Antibody variants against Cx9C motif-containing protein 4

The target is mitochondrial Cx9C motif-containing protein 4 from Yarrowia lipolytica: MAEEEIDYNSQPCHAYACRIQDCLQRSGYNESKCTKLIDELYECCAKFYMSKGEDARSTSCPKPNLLKLKIQQRESKDVDAVLLEFAKK

The starting antibody Fv, numbered sequentially along each chain: VH: QVQLVQSGAEVKKPGASVKVSCKASGYTFTRYNIHWVRQAPGQGLEWMGYIDPEDGETKYAQNFQDRVTMTRDTSISTAYMELSRLRSDDTAVYYCARQRYTDLLNAFSYWGQGTTVTVSS VL: DIVMSQSPSSLSASVGDRVTITCKSSQSLLDDDFGGNDLAWYQQKPGKSPKLLIYWGSFLYSGVPDRFSGSGSGTDFTLTISSLQPEDFATYYCQQNYSGYTFGQGTKLEIK

All structures and outcomes here are computed predictions, and none has been tested in the laboratory.

Variant 1. What does VH Y101R + T102S do in CDR-H3? The starting design has no reliable placement on the target, so the contacts of its residues are unknown.

Result: The pair is probably inferior to the start by the score. Its placement is also uncertain, so no contact explains the difference.

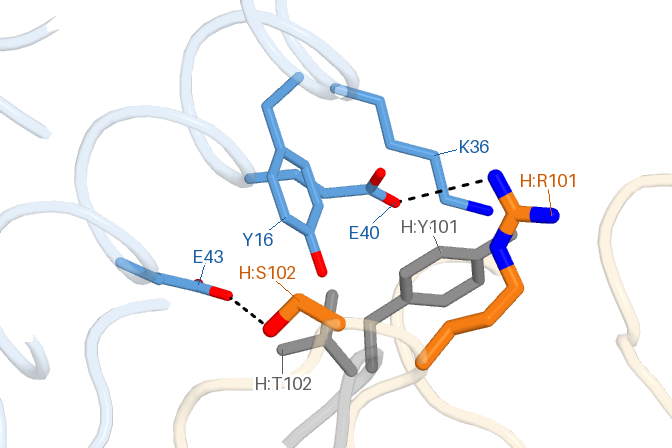
VH Y101R + T102S, with old side chains gray, new ones orange, and target Tyr16, Lys36, Glu40 and Glu43 blue. Here and below, any dashes link polar atoms that lie close in one sampled model; some don't hold up in repeat predictions, and the text doesn't count them.

Variant 2. How does VH L104M fare, exchanging a branched hydrophobic side chain in CDR-H3 for a more flexible one?

Result: It probably diminishes predicted binding, and Leu104 stays. The complex remains too uncertain to say why.

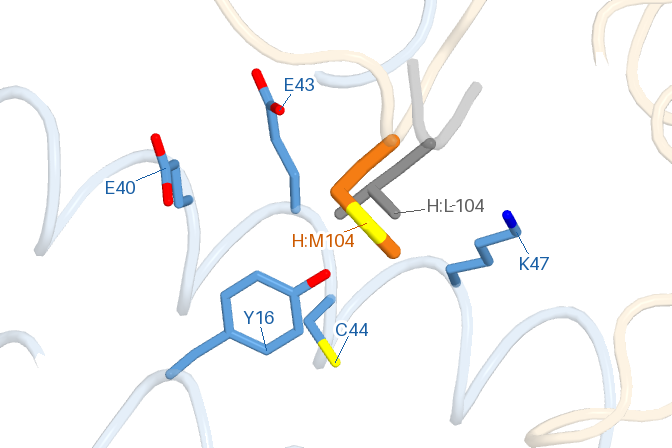
VH L104M with target Tyr16, Glu40, Glu43, Cys44 and Lys47.

Variant 3. What about VH T102S alone, which keeps the hydroxyl and drops a methyl group?

Result: By the score, this too is probably inferior to the start, with no dependable contacts to interpret.

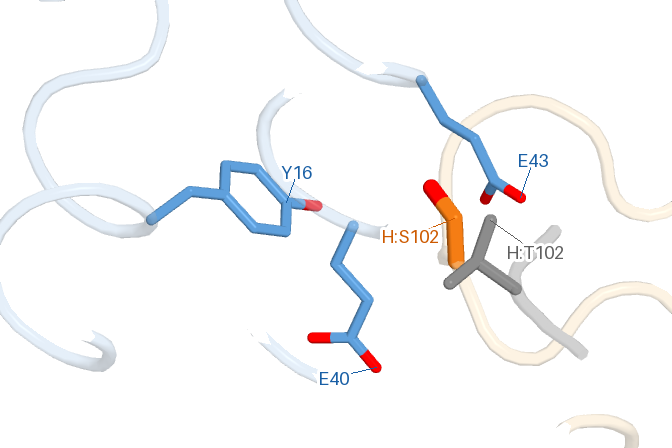
VH T102S with target Tyr16, Glu40 and Glu43.

Variant 4. What happens when VL Y55N replaces an aromatic framework residue with a small amide?

Result: Predicted binding is probably diminished, so Tyr55 is kept. Where the antibody sits is still unresolved.

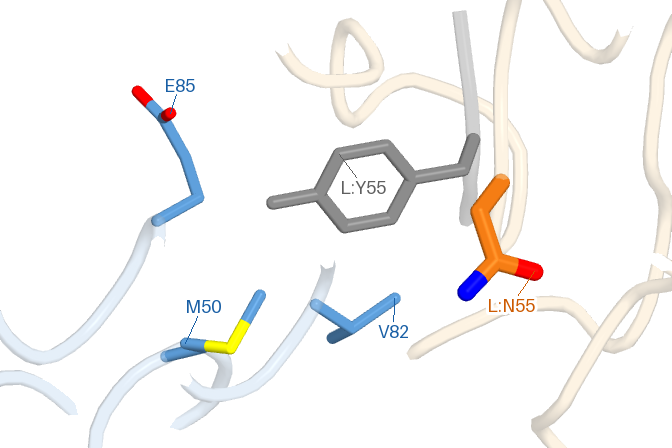
VL Y55N with target Met50, Val82 and Glu85.

Variant 5. What is the effect of VH L105Q, which makes a hydrophobic CDR-H3 position polar?

Result: Glutamine is probably inferior to leucine by the score. The model offers no trustworthy contacts for either.

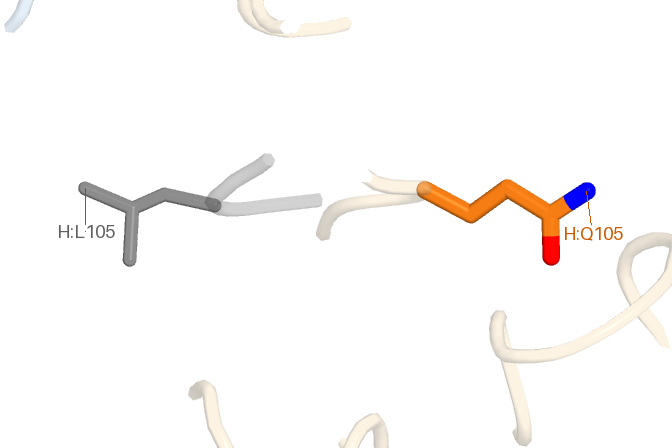
VH L105Q, with the old binder overlaid on the new pose.

Variant 6. How does VH Y32N + T102K compare, removing a ring from CDR-H1 and adding a positive charge to CDR-H3?

Result: Together they probably diminish predicted binding. The placement stays unclear, and their effects cannot be separated.

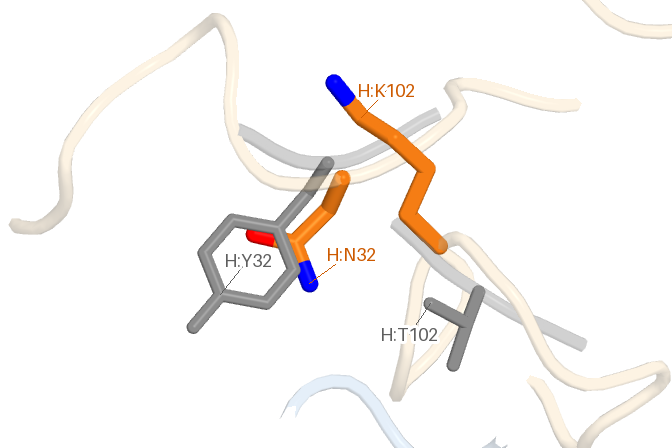
VH Y32N + T102K, with the old binder overlaid on the new pose.

Variant 7. What follows from VL Y61A, which cuts a CDR-L2 tyrosine back to a methyl group?

Result: The variant is probably inferior by the score, again without a reliable structure. The start remains the best design so far.

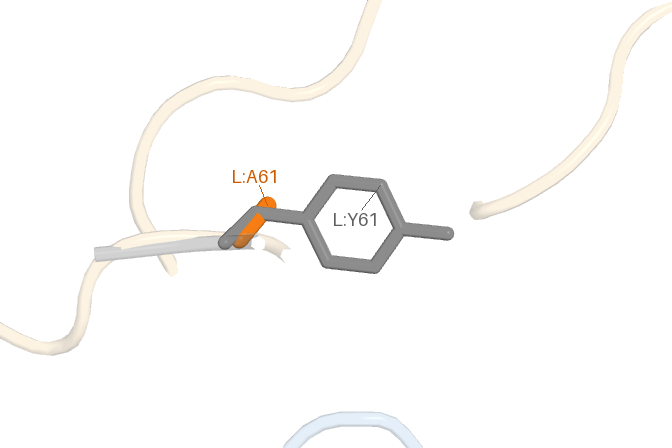
VL Y61A, with the old binder overlaid on the new pose.

Variant 8. What does VH Y101R + VL G36V do, pairing the CDR-H3 arginine with a valine in place of a CDR-L1 glycine?

Result: This combination is predicted to boost binding greatly and becomes the best design so far. The antibody now has a defined placement, in which VL Val36 grazes target Lys47 and Ser51 while VH Arg101 makes no consistent contact.

Such sparse contacts do not explain the gain. Valine may restrict a loop that glycine leaves flexible, and Y101R brings no evident benefit in variant 1. Neither mutation is tested alone, however, so the credit belongs to the pair.

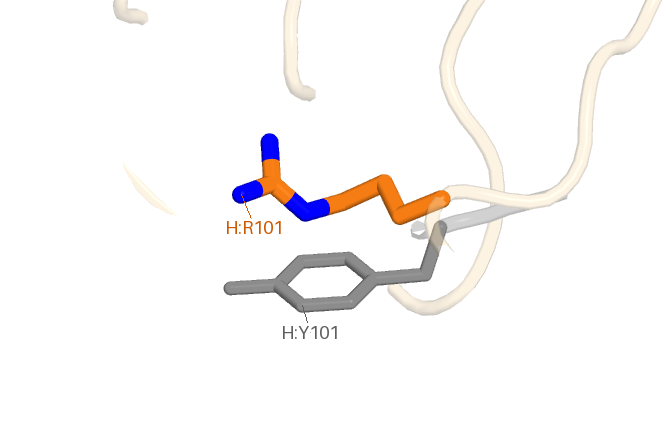
VH Y101R, with the old binder overlaid on the new pose.

Variant 9. How does VH T102S behave in this new background? Here Thr102 rests against target Glu40 and hydrogen bonds to Glu43.

Result: The two designs are about level by the score, and threonine stays. Serine keeps the hydrogen bond and leans on target Glu43 instead of Glu40, while contacts elsewhere are both gained and lost. The shared hydroxyl may be what matters in this pose, although variant 3 gives no reason to prefer serine.

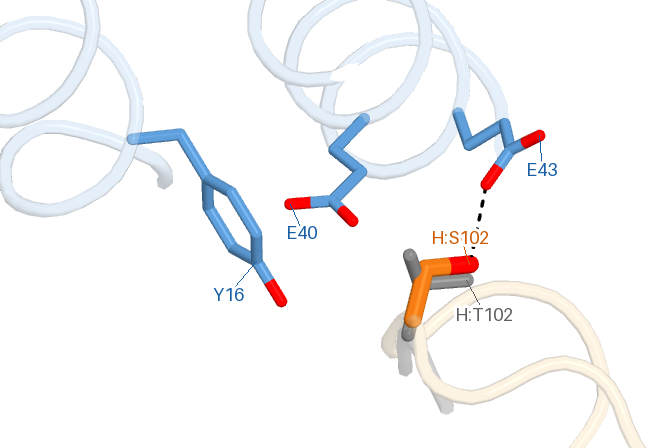
VH T102S with target Tyr16, Glu40 and Glu43.

Variant 10. What comes of VH S109N + VL F34S? VH Ser109, in CDR-H3, only brushes target Asp80. VL Phe34, in CDR-L1, lies against target Cys13, Cys44, Lys47 and Phe48, and its backbone hydrogen bonds to Ser51.

Result: Predicted binding is sharply diminished, and neither mutation is kept. The antibody no longer has a reliable placement. Serine cannot cover the largely nonpolar patch under the phenylalanine ring, which is the likelier cause, but VH S109N may contribute.

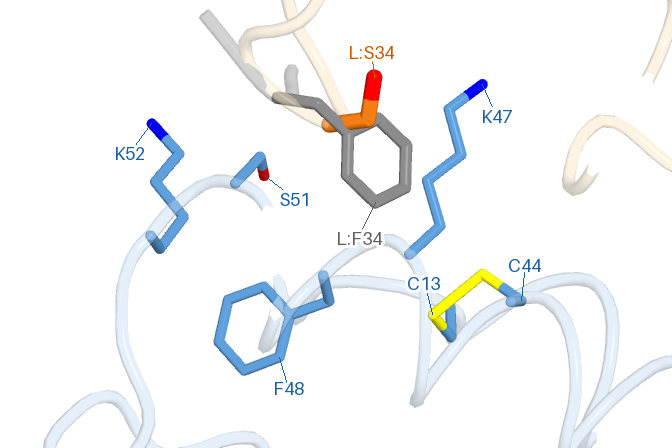
VL F34S with target Cys13, Cys44, Lys47, Phe48, Ser51 and Lys52.

Variant 11. How does the design respond to VH Y32H + VL W56Q? VH Tyr32 makes glancing contact with target Asp78, and VL Trp56, in CDR-L2, sits against target Lys47 and Met50.

Result: It is far inferior by the score, and both mutations are dropped. The pose becomes uncertain. Glutamine plausibly fails to replace the broad ring that covers methionine and the carbon chain of lysine, though the histidine could share responsibility.

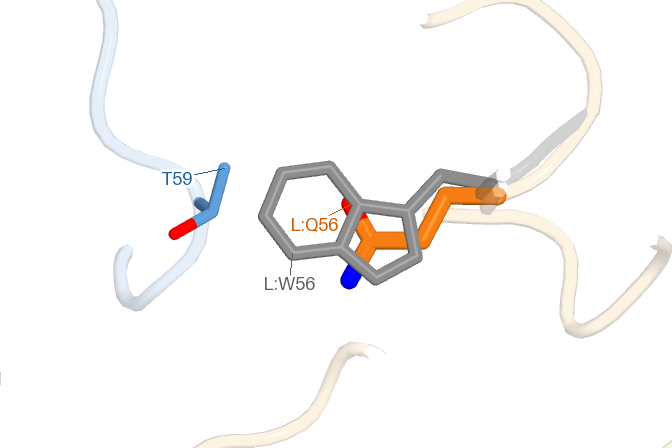
VL W56Q with target Thr59, the old binder overlaid on the new pose.

Variant 12. What does VH T28K + D103E change? Thr28, in CDR-H1, hydrogen bonds to target Asp78 through both side chain and backbone. The backbone of Asp103, in CDR-H3, hydrogen bonds to target Lys47.

Result: Predicted binding is essentially unchanged, so variant 8 remains the best design so far. VH Lys28 meets target Asp78 in a salt bridge, while VH Glu103 only skims Lys47. Elsewhere, VH Tyr32 gains a hydrogen bond to target Asp80, VH Arg100 loses one to the Asp78 backbone, and VH Arg31 stops packing against Lys36. These gains and losses may cancel.

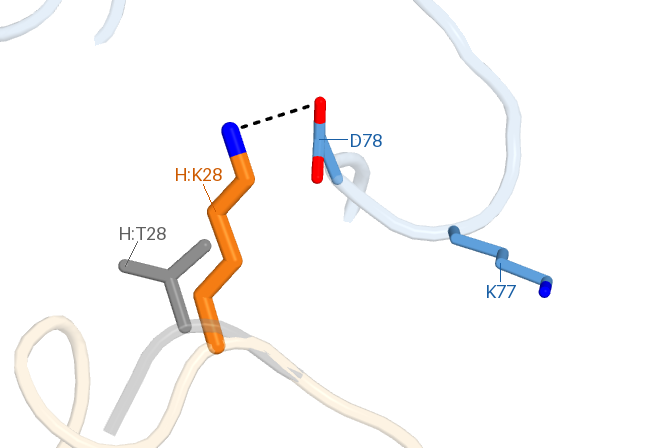
VH T28K with target Lys77 and Asp78.

Variant 13. What if VH D103K reverses the charge of that aspartate, whose backbone bonds to target Lys47?

Result: Lysine is superior by the score and joins the best design so far. It has no persistent contact with the target. VH Tyr32 gains a hydrogen bond to target Asp80, but VH Thr28 loses its backbone bond to Asp78, VH Arg98 its salt bridge with Asp80, and VL Phe34 its contact with Cys13.

The contacts do not account for the improvement. One possibility is that positive charge suits a loop facing target Glu40 and Glu43. That would fit variant 12, where glutamate keeps the negative charge and no gain appears.

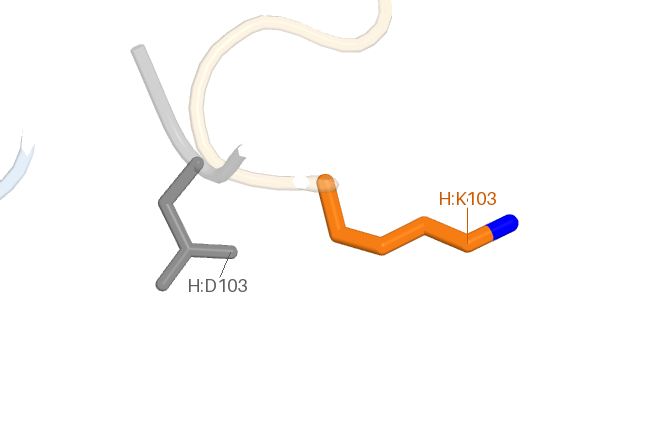
VH D103K, with the old binder overlaid on the new pose.

Variant 14. What does VH A107F do, placing a large ring in CDR-H3 where alanine makes no consistent target contact?

Result: The mutation is predicted to boost binding and is carried forward. VH Phe107 reaches target Val82, and VH Thr28 gains a hydrogen bond to target Lys77. The ring probably adds hydrophobic contact that alanine is too short to make.

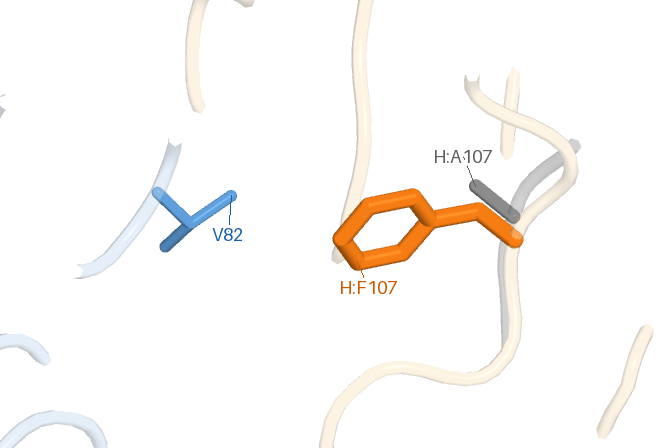
VH A107F with target Val82.

The best design overall is variant 14, carrying VH Y101R + D103K + A107F and VL G36V. It is far superior to the start by the score, and its interface is predicted with confidence.

Its sequence: VH: QVQLVQSGAEVKKPGASVKVSCKASGYTFTRYNIHWVRQAPGQGLEWMGYIDPEDGETKYAQNFQDRVTMTRDTSISTAYMELSRLRSDDTAVYYCARQRRTKLLNFFSYWGQGTTVTVSS VL: DIVMSQSPSSLSASVGDRVTITCKSSQSLLDDDFGVNDLAWYQQKPGKSPKLLIYWGSFLYSGVPDRFSGSGSGTDFTLTISSLQPEDFATYYCQQNYSGYTFGQGTKLEIK

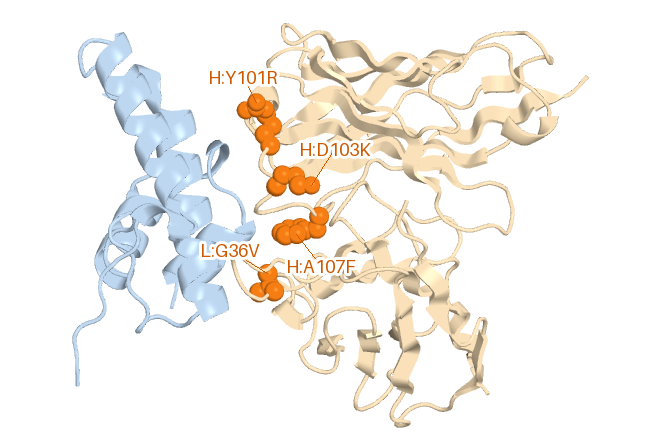
The whole final complex, with the target pale blue, the binder pale orange and side chains that differ from the start as orange spheres.

Against this target, the predictions favor hydrophobic side chains over two neighbouring patches. On one, VL Phe34 covers target Pro12, Cys44, Lys47 and Phe48, while VH Leu104 meets Tyr16, Glu43, Cys44 and Lys47. On the other, VL Tyr55, Trp56 and Phe59 gather around target Met50, and VH Leu105 and Phe107 join VL Tyr55 and Tyr61 at target Val82. Of these, Phe107 has the clearest support from a single mutation.

The modelled interface also gives the target's charges polar partners. VH Arg31 and Arg100 form salt bridges with target Asp39 and Glu43, respectively, as VH Glu54 and VL Asp31 do with target Lys36 and Lys47. Hydroxyl groups link VH Thr28 to target Lys77 and Asp78, VH Tyr32 to Asp80, and VH Thr102 to Glu43. The predictions also favor lysine at VH 103, and arginine at VH 101 together with valine at VL 36, although only the valine steadily touches the target, at Ser51.

The predictions argue most strongly against replacing VL Phe34 or Trp56 with smaller polar residues, with the caution that each is changed alongside another mutation. An acidic side chain at VH 103 is also less favored. More tentatively, they support keeping the leucines at VH 104 and 105 and the tyrosines at VL 55 and 61.